# Nanobody mutants against a histidine phosphatase family protein

The target, a histidine phosphatase family protein from Cyanobacteriota: MSQTIWIARHGNRLDFVRPEWFDTADRRYDPPLSKDGFVQAKQLAQRLKGENIRHIFASPFLRTVQTAHAVAEALDLPLKLEWGICEWLNPEWMSTKPETAPLAELVKKYPRIDLNYQSYLVPQYPEAPESVCLNRAAKTASYLAATFSEDILLVGHGATVLGSTMGFIPGVTDFDIRTPLCCLVKLVRENDQWAIPQSGSHWRIALNGDTSHLDEPISSRTTAWSIK

The starting nanobody, numbered sequentially along its chain: QVQLQESGGGLVQAGGSLRLSCAVSGITLRYYNLYWYRQAPGKQRELVAIIETFAGPDYADSAKGRFTISRDNTKNTVYLQMDNLKPEDTAVYYCNAYGYAPNYWGQGTQVTVSS

In silico complex, binder last:
Amino acid sequence: MSQTIWIARHGNRLDFVRPEWFDTADRRYDPPLSKDGFVQAKQLAQRLKGENIRHIFASPFLRTVQTAHAVAEALDLPLKLEWGICEWLNPEWMSTKPETAPLAELVKKYPRIDLNYQSYLVPQYPEAPESVCLNRAAKTASYLAATFSEDILLVGHGATVLGSTMGFIPGVTDFDIRTPLCCLVKLVRENDQWAIPQSGSHWRIALNGDTSHLDEPISSRTTAWSIK
Amino acid sequence: QVQLQESGGGLVQAGGSLRLSCAVSGITLRYYNLYWYRQAPGKQRELVAIIETFAGPDYADSAKGRFTISRDNTKNTVYLQMDNLKPEDTAVYYCNAYGYAPNYWGQGTQVTVSS
């Protein structure tokens, strides 16, 4: 049975709905999901419930943990936190290294977190140019697919959905991949049993930033409707 | 010091075209989500066009098919090509560079479309 790779972006962010959240935030670079973001996470979970996913990996940022934990609950699976698919540590977005919640704090609210899993890759702040983030996400996704032979789900961010996809499909760019909030990318192995053997496996995109599981489709416009 | 400077506005007859430019300094354009907004007198500011760091362009319904957002990362400049202009497009147009926490705005450029 060929392996399927599922890649998702987190649901809507509280700071997109309420930008004043930044005025009182404990961790200004680690916003949680908005109320509608939790609804989207549940819709994503319901969409994936019938799939044969055996391992769930998420960025350790709160919004991706919250999104992935909804899926973990629906699938009755543990959640593995993987820094290799974390947000782009962009020094122009983040004037200092971003702080996220300690693992001990997260596990109290998100008990499906697998405390025995250790990240394959921990990126160094800052990450510039963007290819640094894209490359480490690609390496991480390739590693996880090679290490965990069953179907896997990666829950990340816009940059790391693209970067993870690049780990399987050479030459993919931001013009090729849609990354709306709470979208799904589905990668399947190309059945090339009739082809001349070549190095590596071939993958194809079966779903490209799909949002059909959401009641209201989220576009790039939705991510940009912050105030002012 | 971050600066966004819009230019290219002015008076144009209905059916005409304008190209707005937003010259950006103090940041790396490629690293930001880029937006054009507009505000007509007595109205709320509305989003017109988007180009994100890892997604292609998108447009408000009122702009689709008539407006094109683009960027030139080597010139650190974002553009809005506006074709088939209508009197209801009359507004101050603002360039915005958004990095989630950091959020930079230009001063605006006036576009006036006469009937």

All structures and effects on binding are computed predictions, untested by experiment.

## CDR1

If Asn33 to Asp were the only change to the starting binder, our baseline, would predicted binding remain the same? Yes, about the same. Neither side chain makes steady contact with the target, which may be why the added charge matters little. The binder's Tyr100 rearranges its contacts, with no net benefit.

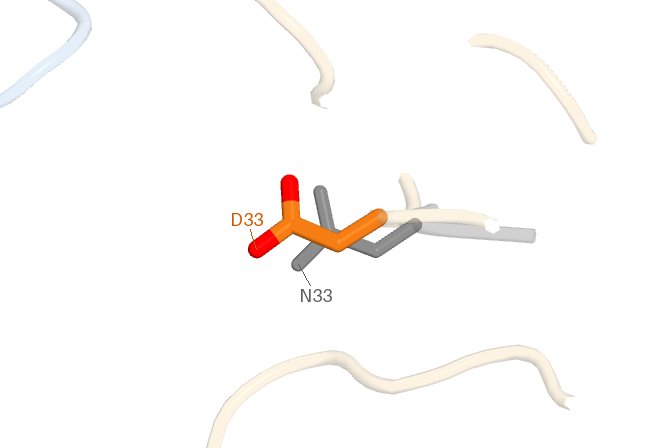
Asn33 to Asp, with no target residue close enough to draw; close-ups show old side chains in gray, new ones in orange and target residues in blue. Dashes in these pictures mark polar contacts in a single prediction; the text goes by what most predictions agree on, which may be fewer bonds.

How does predicted affinity change when the binder's Tyr32 becomes Met? It falls. Tyr32 packs against the target's Glu92 and hydrogen-bonds to both its side chain and backbone. Met has no comparable donor and makes no steady contact, and the binder's Thr28 also lets go of Glu92. This acidic residue appears to favor hydrogen-bonding partners.

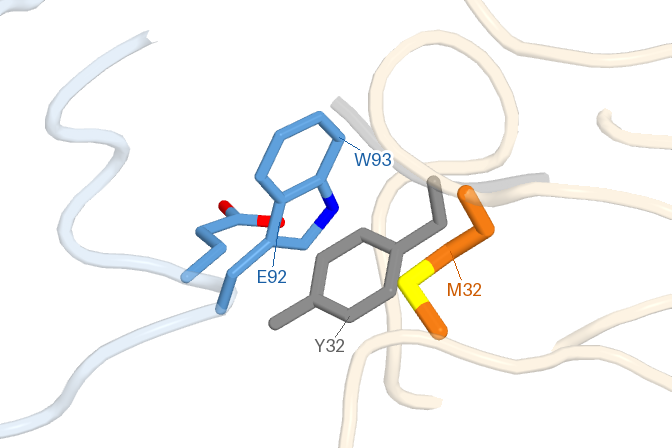
Tyr32 to Met, beside the target's Glu92 and Trp93.

## CDR2 and its neighbors

Do Phe54 to Val in CDR2, with Gly99 to Leu and Tyr100 to Glu in CDR3, improve the fit? No, predicted binding is far worse, and no reliable pose emerges. In the baseline, Phe54 lies against the target's Trp88, Glu130, Leu134, Ala159 and Leu162, Tyr100 meets its Arg13, Phe16 and Trp93, and Gly99 grazes Trp93. Removing two rings from largely nonpolar surroundings could be costly, but no single mutation can be blamed.

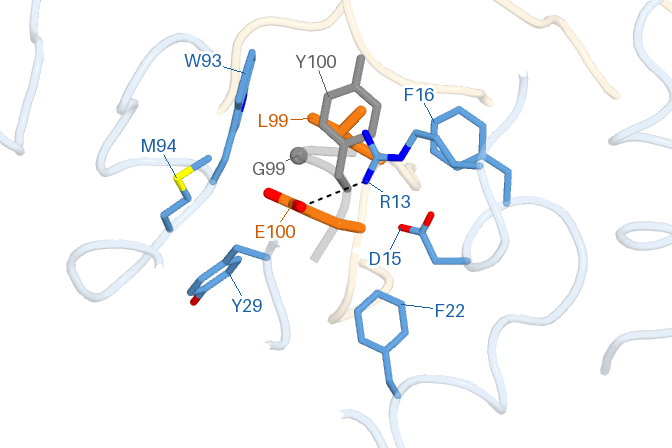
Tyr100 to Glu and Gly99 to Leu, near the target's Arg13, Phe16, Tyr29 and Trp93.

So if I change the binder's Ile50 to Arg, does predicted binding go down? No, it goes up. Ile50 packs against the target's Arg221, whereas Arg50 only brushes Ser219 and Arg221. These sparse contacts do not explain the gain. Arg50 joins the baseline.

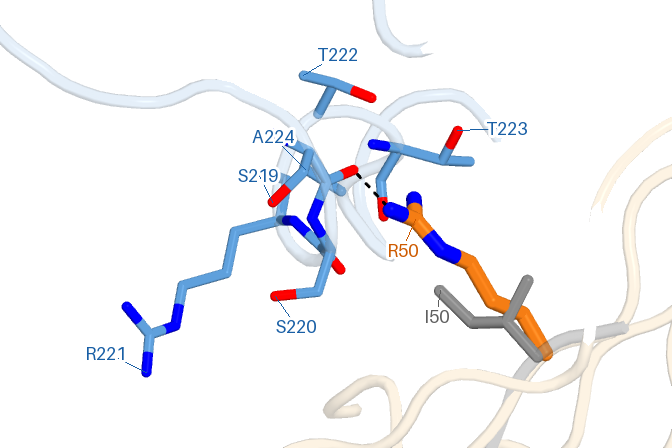
Ile50 to Arg, alongside the target's Ser219 through Ala224.

## CDR3, with part of CDR1

Briefly, what does Pro102 to His do to predicted binding? It impairs it severely. The binder's Pro102 rests on the target's Trp93, and His keeps that contact while adding a hydrogen bond to the Trp93 backbone. The binder's Tyr31 loses its hold on the target's Asn90, but the contacts offer no convincing account of so large a drop.

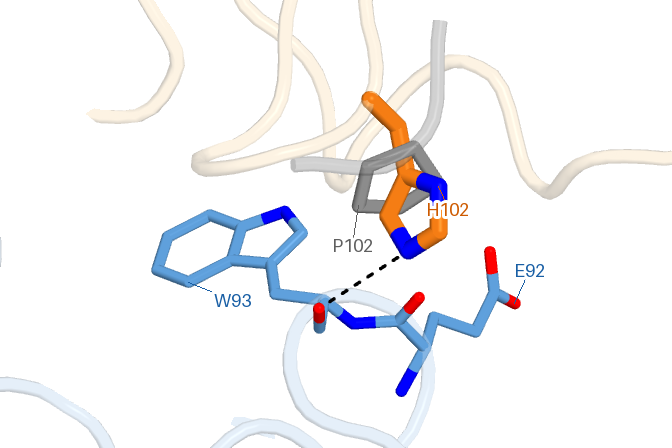
Pro102 to His, beside the target's Glu92 and Trp93.

If Ile27 to Gly, Tyr32 to Leu and Asn103 to Asp were the only differences from the baseline, would modeled binding remain the same? No, it would drop sharply, leaving no trustworthy pose. In the baseline, Ile27 just reaches the target's Glu92 and Asn103 has no stable partner. Leu cannot supply Tyr32's hydrogen bonds to Glu92, a plausible cause given the Met mutant, though the three effects cannot be separated.

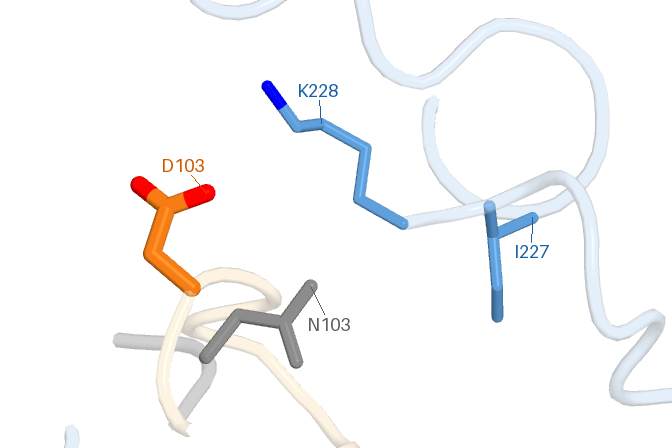
Asn103 to Asp, with the mutant laid onto the earlier design's pose near the target's Ile227 and Lys228.

What happens to predicted affinity when the binder's Tyr100 becomes Leu? It holds roughly steady. Tyr packs against the target's Arg13, Phe16 and Trp93, while Leu settles against Tyr29, Pro31 and Met94. One set of mostly nonpolar contacts seems able to replace another, so the baseline keeps Tyr.

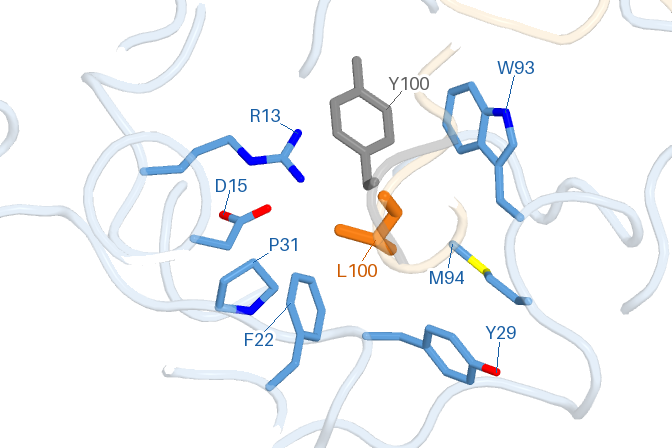
Tyr100 to Leu, among the target's Arg13, Tyr29, Pro31, Trp93 and Met94.

Does Tyr100 to Phe improve the binder's fit? No, predicted binding is essentially unchanged. Phe retains contact with the target's Arg13 and Trp93, leaves Phe16, and reaches Phe22, Tyr29, Pro31, Arg63 and Met94. Touching more residues brings no evident advantage. Together with Leu, this suggests that hydrophobic bulk suffices here without a hydroxyl.

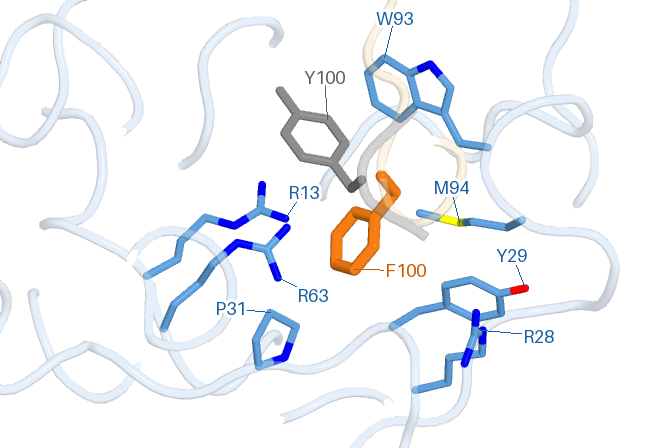
Tyr100 to Phe, near the target's Arg13, Tyr29, Pro31, Arg63 and Trp93.

So if I change the binder's Tyr98 to Gly, does computed binding go down? Yes, steeply, and the mutant finds no dependable pose. Tyr98 packs against the target's Phe16. Gly removes that aromatic contact and allows more backbone freedom at the base of CDR3, either of which could account for the loss.

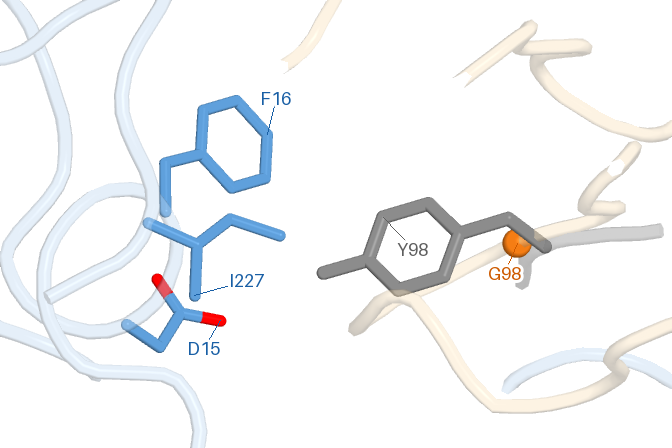
Tyr98 to Gly, with the target's Asp15, Phe16 and Ile227.

In short, how does Asn103 to Ser affect predicted binding? It impairs it. Neither residue holds a steady contact with the target, but the binder's Ala101 comes away from the target's Tyr29, and its Pro102 from Trp93. Although the binder's Tyr100 gains contacts, the loss may reflect an indirect change in how CDR3 sits.

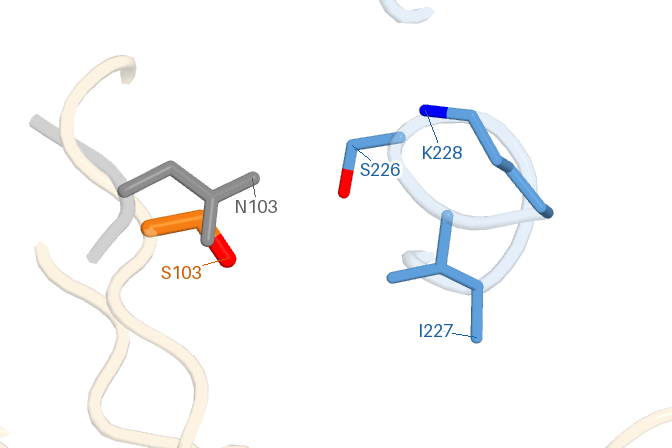
Asn103 to Ser, near the target's Ser226, Ile227 and Lys228.

If Gly99 to Met were the only difference from the baseline, would predicted binding remain the same? No, it would increase. Gly hardly reaches the target's Trp93, whereas Met packs against it and hydrogen-bonds through its backbone to the target's Arg13. The pose shifts: the binder's Tyr31 and Tyr32 also pack on Trp93, its Phe54 pairs backbones with the target's Thr179, and its Tyr31 releases the target's Asn90. Fuller nonpolar cover of Trp93 probably contributes. Met99 is carried forward.

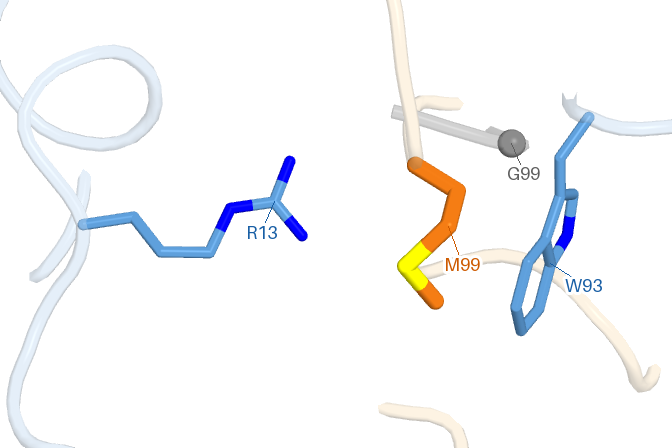
Gly99 to Met, with the target's Arg13 and Trp93.

## Across the three loops

How does predicted affinity respond to Tyr32 to Trp, Phe54 to Tyr and Ala101 to Asp together? It rises. Trp32 still packs on the target's Glu92 and Trp93 and hydrogen-bonds to the Glu92 side chain, though no longer to its backbone. Tyr54 keeps Phe's packing on the target's Gly158 and Ala159 and its backbone pairing with Thr179, adding contact with Leu162 and a hydrogen bond to Glu130. Asp101 only skims the target's Phe22 and Arg28, where Ala packed on Phe22. The Tyr54 hydroxyl is a plausible contributor, but its effect is not isolated. All three mutations enter the baseline.

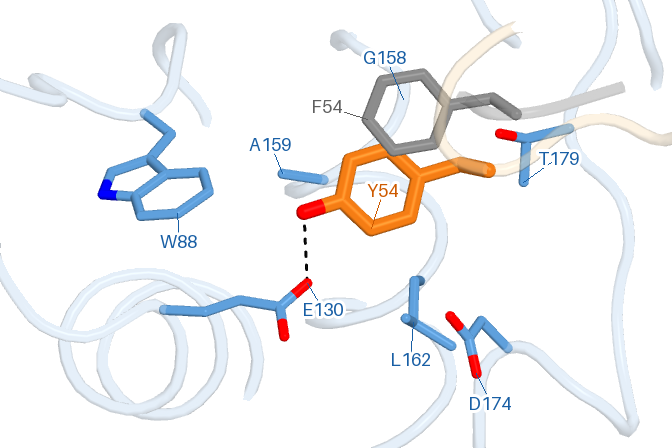
Phe54 to Tyr, among the target's Glu130, Gly158, Ala159, Leu162 and Thr179.

Does Pro102 to Lys make the binder more complementary to the target? No, modeled binding stays about level. Pro now rests on the target's Phe22, while Lys packs on Trp93 and hydrogen-bonds to its backbone and to Ser95. The binder's Met99 loses its bond to the target's Arg13, so gains and losses may cancel. Proline is evidently dispensable in this setting, but the baseline retains it.

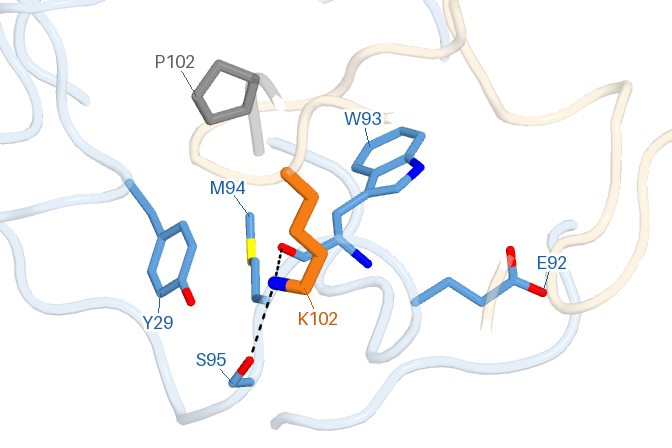
Pro102 to Lys, with the old binder laid onto the new pose near the target's Trp93, Met94 and Ser95.

So if I introduce Arg50 to His, Tyr54 to Leu and Met99 to Val, does predicted binding go down? Yes, it drops. His50 lacks even Arg's light contact with the target's Ile218 and Ser219. Leu54 still pairs with the target's Thr179 backbone but gives up Glu130, Ala159 and Leu162. Val99 preserves Met's contacts, although the binder's Tyr31 no longer packs on the target's Trp93. Position 54 shows the clearest loss of contacts, but any of the three could be responsible.

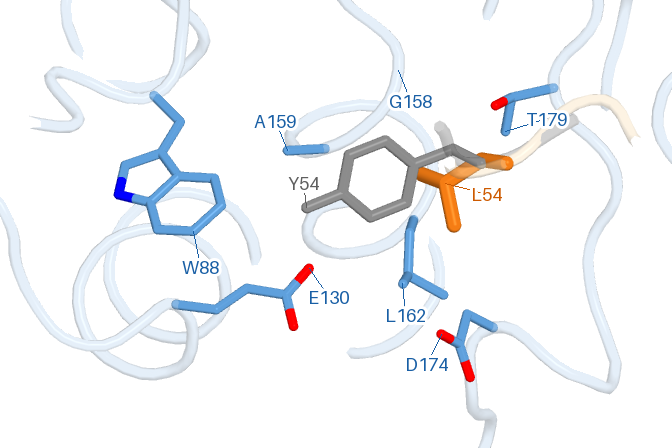
Tyr54 to Leu, near the target's Glu130, Gly158, Asp174 and Thr179.

## The whole interface

The best design carries Tyr32 to Trp, Ile50 to Arg, Phe54 to Tyr, Gly99 to Met and Ala101 to Asp. It is predicted to bind far better than the start, with a confidently modeled interface.

Its sequence: QVQLQESGGGLVQAGGSLRLSCAVSGITLRYWNLYWYRQAPGKQRELVARIETYAGPDYADSAKGRFTISRDNTKNTVYLQMDNLKPEDTAVYYCNAYMYDPNYWGQGTQVTVSS

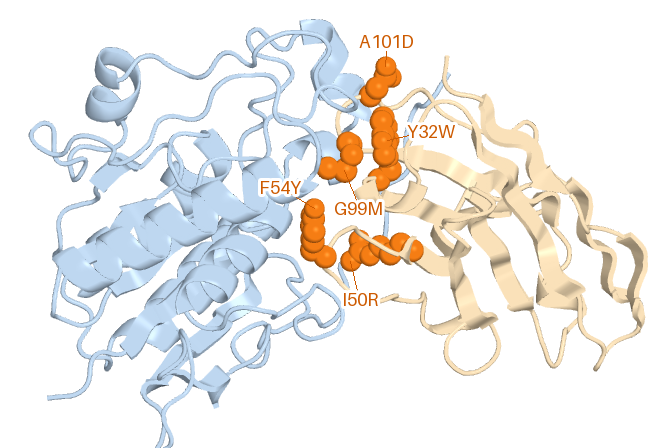
The final complex, with the target in pale blue, the binder in pale orange and side chains that differ from the start as orange spheres.

What does this target want from a binder? The predictions favor nonpolar cover for its Trp93, supplied by the binder's Tyr31, Trp32, Met99 and Tyr100, and polar partners for its acidic residues. The binder's Thr28 and an aromatic donor at 32 hydrogen-bond to the target's Glu92. The binder's Arg30 forms a salt bridge with the target's Glu130, while Tyr54 hydrogen-bonds to that glutamate and packs against Ala159 and Leu162.

In CDR3, the models favor keeping Tyr98 against the target's Asp15 and Phe16, and a bulky hydrophobic residue at 100, where Tyr, Phe and Leu fare alike. They also prefer Arg to Ile at binder position 50, for unclear reasons.

The predictions argue against Met32, Gly98, His102 and Ser103 in the binder and, less certainly, against aliphatic residues at 32 or 54. Extra contacts alone do not ensure better predicted binding, and a residue with no steady target contact can still matter.